The target is a DUF4440 domain-containing protein from Pseudomonas, possibly one domain of a longer chain, and our binder is a nanobody. Every effect on binding here is estimated from computed structures, and none has been tested by experiment.

The target sequence is: MSMQMKARIRELEARLHQREVQLDESILRALLAEGFVEFGASGQVWTKTDVITGLQNEAFVARTIHDFELRELAADIVLATYRCGSSSADGVVSFSLRSSIWRKHLDDWQMVFHQGTKIPSLL

The starting nanobody is: QVQLQESGGGLVQAGGSLRLSCAASGTFLRIEEMGWYRQAPGKEREFVAAIESNGVRDYADSVKGRFTISRDNAKNTVYLQMNSLKPEDTAVYYCAVSILNRKTLRERLYWGQGTQVTVSS

In silico complex, binder last:
Amino acid sequence: MSMQMKARIRELEARLHQREVQLDESILRALLAEGFVEFGASGQVWTKTDVITGLQNEAFVARTIHDFELRELAADIVLATYRCGSSSADGVVSFSLRSSIWRKHLDDWQMVFHQGTKIPSLL
Amino acid sequence: QVQLQESGGGLVQAGGSLRLSCAASGTFLRIEEMGWYRQAPGKEREFVAAIESNGVRDYADSVKGRFTISRDNAKNTVYLQMNSLKPEDTAVYYCAVSILNRKTLRERLYWGQGTQVTVSS
């Protein structure tokens, strides 16, 4: 897995957390693969359409990416893992572990799968 | 953790040469790949060159034949020899290092803080 590939996938993961990207249906449809599924940190299952609709209709949650790591599972298939900090408008901060599967499509990458796992708050 | 220290930047006339270095320090499991990116004002950060632990090298088309990447595994240091420099090479140059966790087979990419290279006409 080339350094360019690693840097690009990190950039794409970060783009999905940006407000302007989350509000742009055409960008989301380009970044999410057909058949995309997310297992949300709260245990709900989201299809591609559910994610696009939800991001456009829900309040923004600012997110930060920590400990971002990559593993090439096969040619053109990459696993990304990280710890995610989430800040609501109330200033409450929560953390989750995240995993994504990216697959190369044409000249760029699409997210095929995303999963969040809630981390209990520290005292 | 991992710390990256770049050096060797500066001001040079077109046609001149510079050698950048980046030393990685800290606790490592395995440095898989070391390389360089650059960012000119108002532009996106772009790939320059990389070298794998096995010695395989990769270069951006814009620098092939002018830049040479090498590494010293004993010092955990990567070098970029930049020859025939052009004003278009003016940028902040960032060291990048990929470290492999052998138990999990996952890689983490680290960035340096950057060193300025300015090529005057």
């Amino acid at each position: 897995m080339s350094m360019q590939m690693k840097a690009r996938i990190r950039e794409l993961e970060a783009r999905l957390h940006q407000r302007e990207v989350q509000l742009d249906e055409s960008i989301l449809r380009a970044l999410l693969a057909e058949g995309f599924v997310e297992f949300g940190a709260s245990g709900q299952v989201w299809t591609k359409t559910d994610v696009i609709t939800g991001l456009q209709n829900e309040a923004f949650v600012a997110r930060t990416i920590h400990d971002f790591e990559l593993r090439e599972l096969a040619a053109d298939i990459v696993l990304a893992t990280y710890r995610c900090g989430s800040s609501s408008a109330d200033g409450v901060v929560s953390f989750s572990l995240r995993s994504s599967i990216w697959r190369k499509h044409l000249d760029d990458w699409q997210m095929v799968f995303h999963q969040g796992t809630k981390i209990p708050s520290l005292l | 953790q991992v710390q990256l220290q770049e050096s060797g930047g500066g001001l040079v006339q077109a046609g001149g040469s510079l050698r950048l270095s980046c030393a990685a320090s800290g606790t490592f499991l395995r440095i898989e790949e070391m390389g360089w990116y650059r960012q000119a004002p108002g532009k996106e950060r772009e790939f320059v060159a990389a070298i794998e632990s096995n010695g395989v090298r990769d270069y951006a088309d814009s620098v092939k034949g002018r830049f040479t990447i090498s590494r010293d595994n004993a010092k955990n240091t990567v070098y970029l020899q930049m020859n025939s420099l052009k004003p278009e090479d003016t940028a902040v140059y960032y060291c990048a290092v990929s470290i492999l966790n052998r138990k999990t087979l996952r890689e983490r990419l680290y960035w340096g803080q950057g060193t300025q290279v300015t090529v005057s006409s």

We number residues sequentially along each chain, without an antibody numbering scheme. The site has two parts: a helix carrying the target's M3, Q4, K6 and A7, and a strand surface carrying E69, L70, R71, L79 and T81. Loop residues S2, D67 and F68 complete it. The nanobody meets the helix with CDR1, CDR2, framework and CDR3 residues, while CDR3 also runs along the strands. Every swap is in the nanobody, and each design is made from and compared with the parent, the best design so far.

## Design 1: R106T/R108Y

We begin with R106T/R108Y in CDR3, and computed binding goes down sharply. In the parent, R106 forms a salt bridge with the target's E69 and a hydrogen bond with T81, while R108 pairs with both D67 and E69. The variant has no reliable pose to inspect. Plausibly, removing both positive charges leaves this acidic patch without a partner.

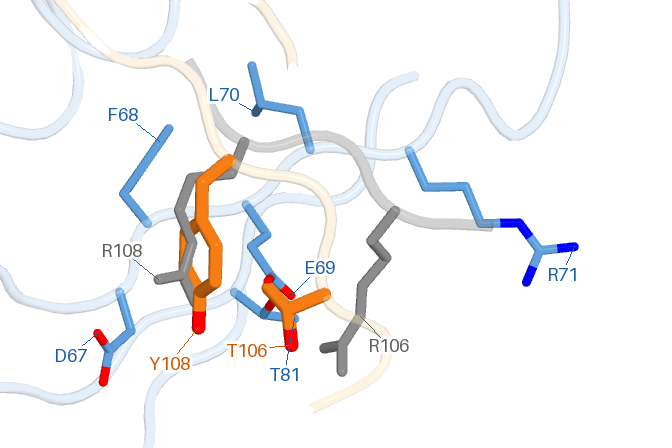
R106T/R108Y is laid onto the parent's pose near the target's D67, E69 and T81, with old side chains gray, new ones orange and target residues blue. In every panel, a dashed line is a polar contact in that particular model; a bond that most other predictions lack is treated as absent in the text.

## Design 2: T104S/E107D/R108S

T104S/E107D/R108S, all in CDR3, is a much poorer predicted binder. The parent's T104 only grazes the target's R71, but E107 forms a salt bridge with K6 and a backbone hydrogen bond with L70. Aspartate keeps that charge on a shorter arm, while serine at 108 cannot replace arginine's salt bridges. With no convincing pose, the lost arginine is only a suspect.

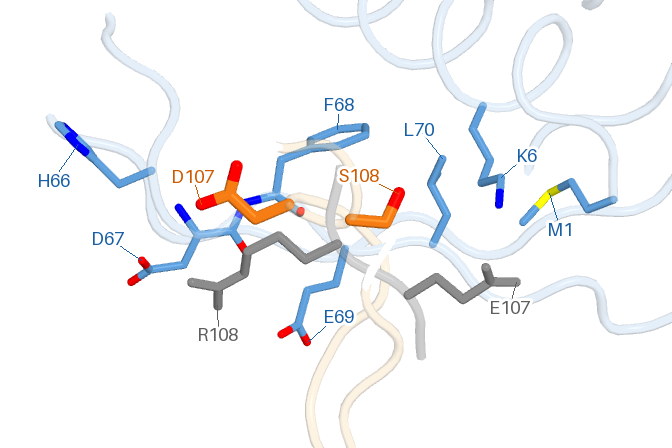
E107D/R108S is overlaid on the parent's pose, by the target's K6, D67, E69 and L70.

## Design 3: R106M/R108Y

With R106M/R108Y, computed binding goes down steeply, and the nanobody finds no settled placement. Methionine preserves much of arginine's length at 106, yet that does not rescue the pair. All three designs so far remove R108, which suggests its bridges to the target's D67 and E69 matter, though none changes it alone.

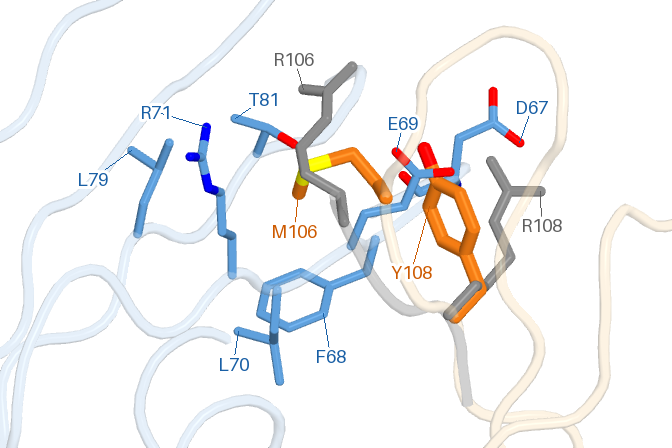
R106M/R108Y is placed on the parent's pose beside the target's D67, E69, L79 and T81.

## Design 4: E33R/A50Q

Moving to CDR1 and CDR2, E33R/A50Q makes a far poorer predicted binder. In the parent, both residues rest against the target's M3, and E33 also hydrogen bonds to its backbone and pairs with K6. No dependable pose emerges. Arginine would bring a positive charge near that lysine, and glutamine may crowd the methionine.

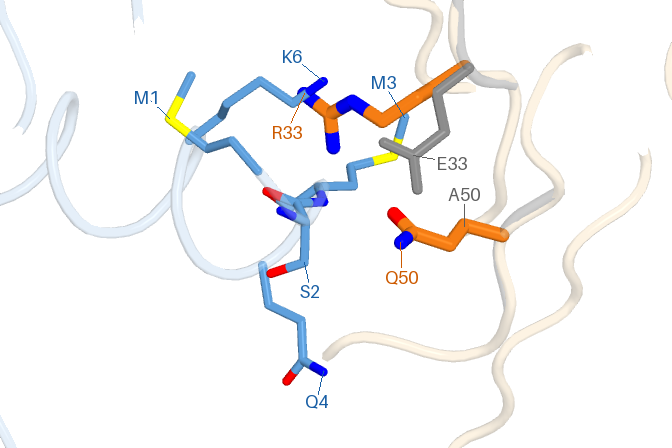
E33R/A50Q is shown on the parent's pose, around the target's M3, Q4 and K6.

## Design 5: V97L/L109P

For V97L/L109P, at the two ends of CDR3, computed binding goes a long way down. The parent's V97 merely brushes the target's M3, whereas L109 lies against both M3 and A7. Proline would shorten that hydrophobic side chain and constrain the backbone. This is an inference, since the variant cannot be placed with confidence.

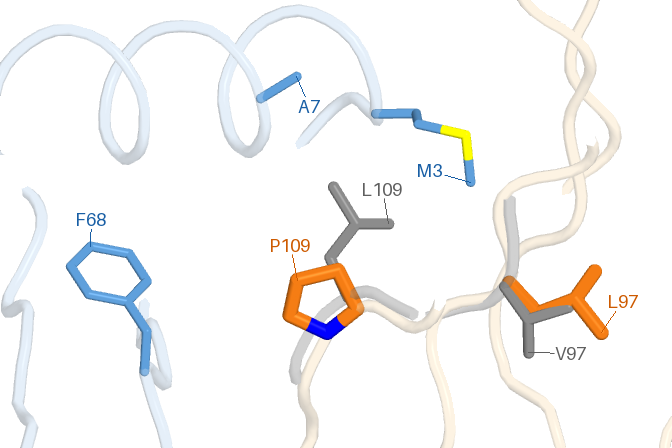
V97L/L109P is superimposed on the parent's pose, near the target's M3, A7 and F68.

## Design 6: R106F/E107S

R106F/E107S, in CDR3, is a better predicted binder. Position 106 gives up its salt bridge to the target's E69 and its hydrogen bond to T81, but phenylalanine spreads across E69, L70, R71, L79 and T81. An aromatic ring seems to suit this surface, where leucine and the carbon portions of polar side chains offer nonpolar contact.

Serine at 107 keeps the backbone bond to L70 and meets K6 with a hydrogen bond in place of a salt bridge, while the nanobody's E32 gains a salt bridge to that lysine. We cannot divide the credit between the swaps. Both carry forward into the new parent.

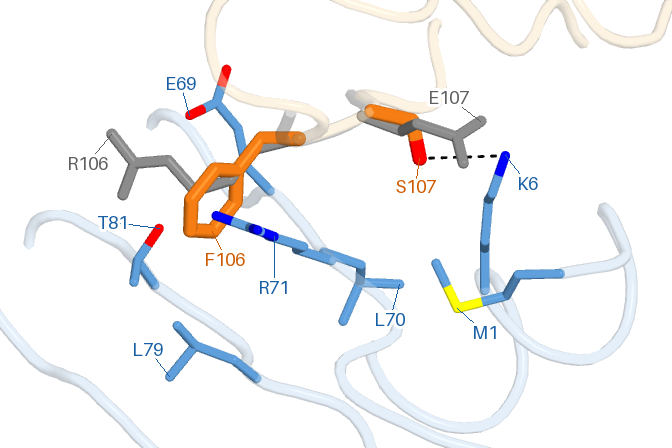
R106F/E107S is shown with the target's K6, E69, L70, R71, L79 and T81.

## Design 7: A50I/T104F/F106D

Combine A50I in CDR2 with T104F/F106D in CDR3, and computed binding goes down heavily, leaving no trustworthy pose. The parent's A50 and T104 only skim the target's M3 and R71, respectively, and both become bulkier. Aspartate at 106 removes the ring and would put a negative charge beside the target's E69, a likely contributor.

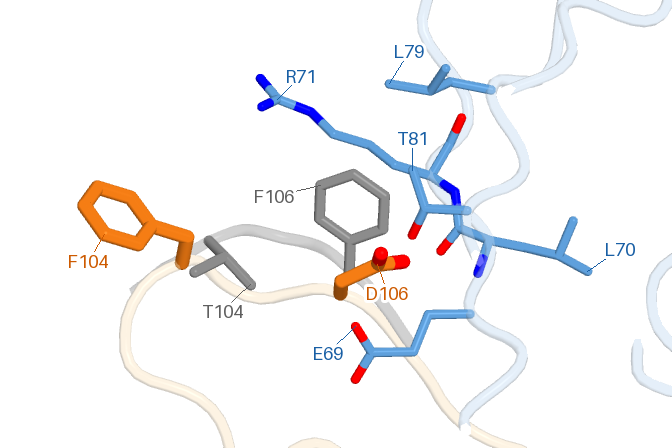
T104F/F106D is laid onto the parent's pose, facing the target's E69, R71, L79 and T81.

## Design 8: E33R/G35S/F106Y

E33R/G35S in CDR1, together with F106Y, gives a much poorer predicted binder, docked in a different pose. Positions 33 and 35 both leave the target's M3. R33 now pairs with E11 and lies against A14, uncomfortably near the positive R10, and S35 grazes E11. Y106 leaves the strand surface for the target's D108. A new salt bridge apparently cannot make up for the original interface.

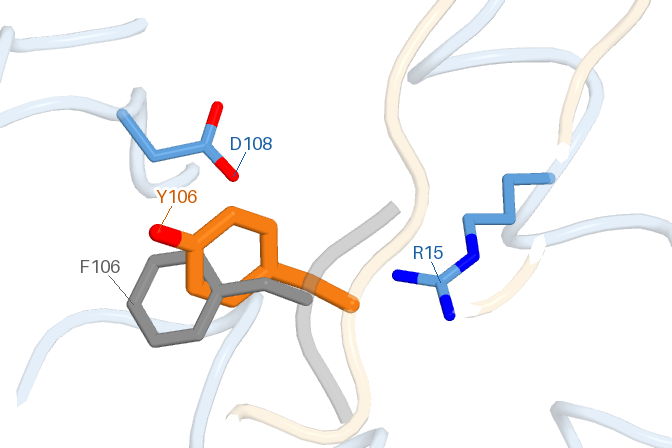
F106Y is shown near the target's R15 and D108, with the parent laid onto the new pose.

## Design 9: A50R/L105P/L109M

Next comes A50R in CDR2 with L105P/L109M in CDR3, and computed binding goes down markedly. In the parent, A50 sits at the edge of the target's M3, L105 leans on R71, and L109 covers M3 and A7. Arginine may be too large at 50, or proline may bend the loop away from the strand. Without a credible pose, we cannot tell.

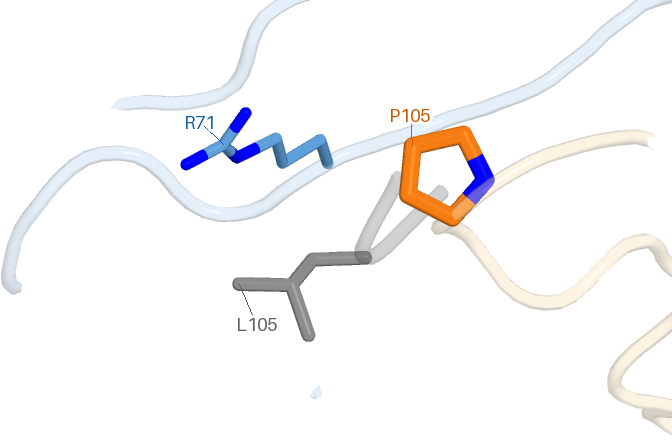
L105P is overlaid on the parent's pose next to the target's R71.

## Design 10: G35K/F106Y/R108H

G35K/F106Y/R108H is a far poorer predicted binder, with no clear docking position. The parent's G35 lies just within reach of the target's M3, where a lysine may not fit. Tyrosine adds a hydroxyl to the ring on the strands, and histidine, shorter than arginine and mostly neutral, would struggle to bridge the target's D67 and E69.

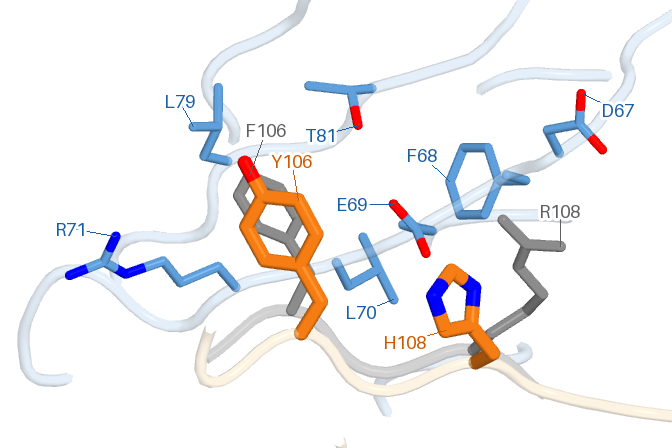
F106Y/R108H is placed on the parent's pose among the target's D67, E69, R71 and L79.

## Design 11: V97A/S107T

With V97A/S107T in CDR3, computed binding goes down. Position 97 still brushes the target's M3. Threonine keeps serine's bonds to K6 and L70, and even adds packing against K6 and another hydrogen bond to the L70 backbone. The contacts do not explain the loss: a busier interface need not be a better one.

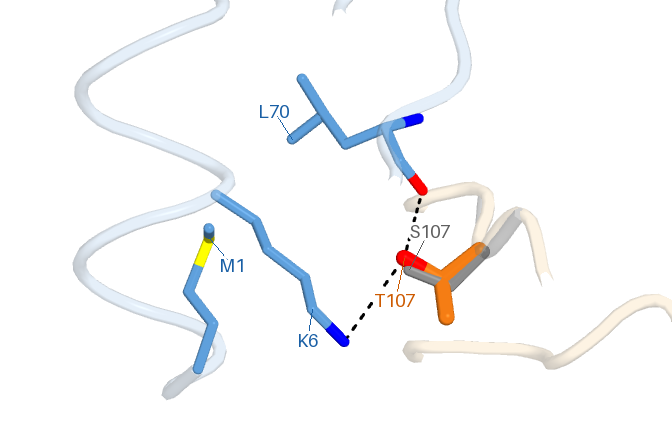
S107T is shown beside the target's K6 and L70.

## Design 12: S98D/L105G/L109I

S98D/L105G/L109I, again in CDR3, makes computed binding go up. Serine at 98 offered the target's K6 a hydrogen bond; aspartate forms a salt bridge with it and rests against both M3 and K6. Isoleucine at 109 keeps M3 and A7 and adds K6. A lysine has a charged tip and a nonpolar stem, so an acid and a hydrophobic neighbor plausibly suit it together.

There are losses too. Glycine at 105 only skims the target's L70 and R71, the nanobody's E32 drops its bridge to K6, and its Y37 no longer packs against M3. The three swaps go forward together as the new parent.

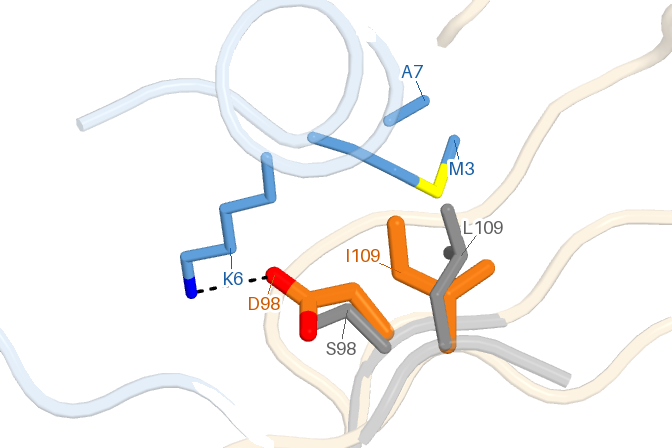
S98D/L109I is shown against the target's M3, K6 and A7.

## Design 13: T104S/I109L

T104S/I109L is a poorer predicted binder. Position 104 retains its backbone hydrogen bond to the target's R71, and leucine at 109 touches M3, K6 and A7 just as isoleucine does, so the contacts offer no explanation. Both swaps remove a branch close to the backbone, which might help hold CDR3 in shape.

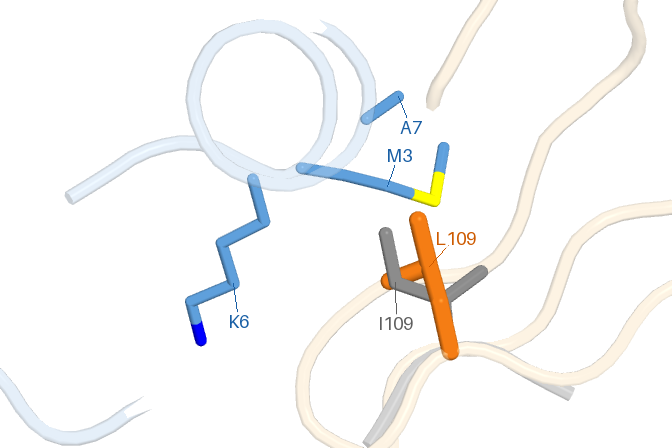
I109L is shown with the target's M3, K6 and A7.

## Design 14: G35Q/F106Y/R108F

For G35Q/F106Y/R108F, computed binding goes down drastically, and no reliable pose is found. Glutamine adds bulk beside the target's M3, and phenylalanine at 108 has no charge to offer D67 and E69. Tyrosine at 106 has always come with a swap at 35, so we cannot judge its hydroxyl separately.

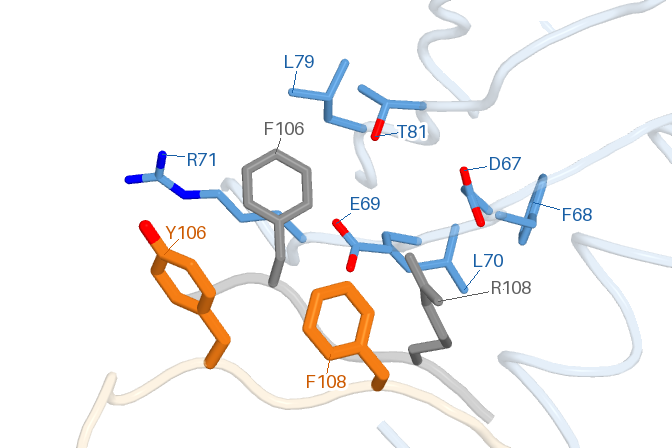
F106Y/R108F is superimposed on the parent's pose near the target's D67, E69, L79 and T81.

## Design 15: L29G/D58N/R102P

L29G/D58N/R102P, one swap in each CDR, is a better predicted binder. Positions 29 and 102 make no lasting contact with the target before or after, and asparagine at 58 loses aspartate's hydrogen bond to the target's Q4. The contacts do not account for the gain, though glycine and proline may change the shapes the loops prefer. This becomes the parent.

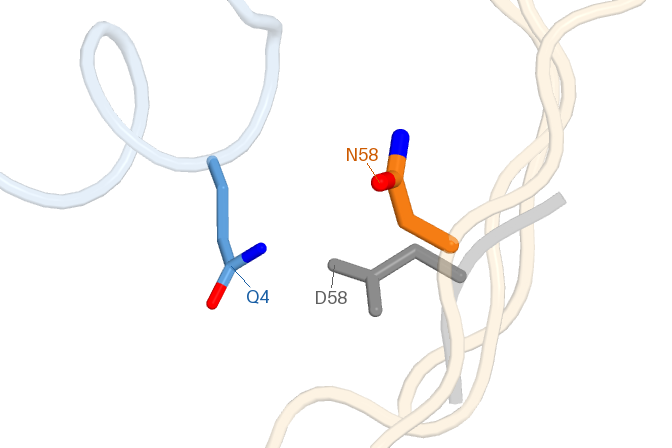
D58N is shown near the target's Q4.

## Design 16: G105K/F106Q

With G105K/F106Q in CDR3, computed binding goes down. Lysine packs against the target's R71, which glycine only skimmed, although both side chains are positive. Glutamine hydrogen bonds to T81 and still touches E69, but gives up the ring's packing on L70, R71 and L79. Broad nonpolar coverage seems worth more here than a polar bond, though the lysine may share the blame.

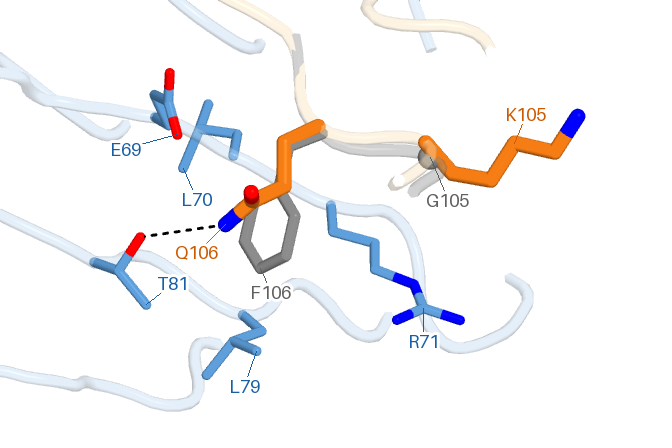
G105K/F106Q is shown with the target's E69, L70, R71, L79 and T81.

## What this target wants

The best design overall is design 15, carrying L29G/D58N/S98D/R102P/L105G/R106F/E107S/L109I. It is a far better predicted binder than the starting nanobody, and its interface is modeled with confidence.

Its sequence is: QVQLQESGGGLVQAGGSLRLSCAASGTFGRIEEMGWYRQAPGKEREFVAAIESNGVRNYADSVKGRFTISRDNAKNTVYLQMNSLKPEDTAVYYCAVDILNPKTGFSRIYWGQGTQVTVSS

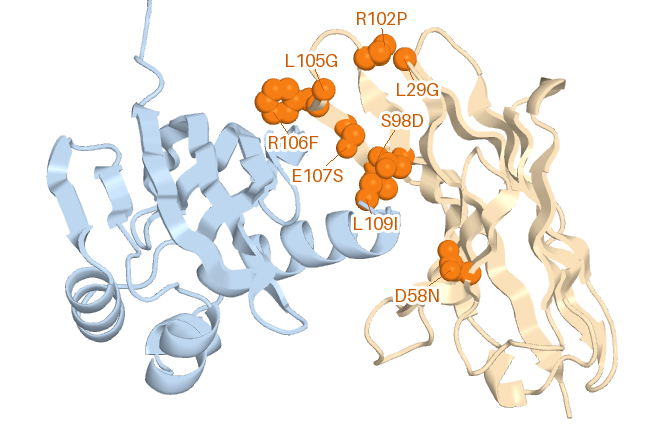
The final complex shows the target in pale blue and the nanobody in pale orange, with side chains that differ from the start as orange spheres.

On the strand side, the predictions favor phenylalanine at nanobody position 106, covering the target's E69, L70, R71, L79 and T81, and arginine at 108, bridging D67 and E69. Around them, they favor serine at 107, bonded to K6 and the L70 backbone, and threonine at 104, whose backbone bonds to R71.

On the helix, they favor aspartate at 98 for the target's K6 and isoleucine at 109 across M3, K6 and A7. The nanobody's E33 holds the M3 backbone, its A96 rests against M3, and its F47 against Q4.

The predictions argue against removing R108, reversing the charge at 33, enlarging the small residues at 35 and 50, replacing the ring at 106 with a polar side chain, or putting proline at 105 or 109. Since every design changes several residues at once, these preferences rest on combinations, and the contribution of each swap remains an inference.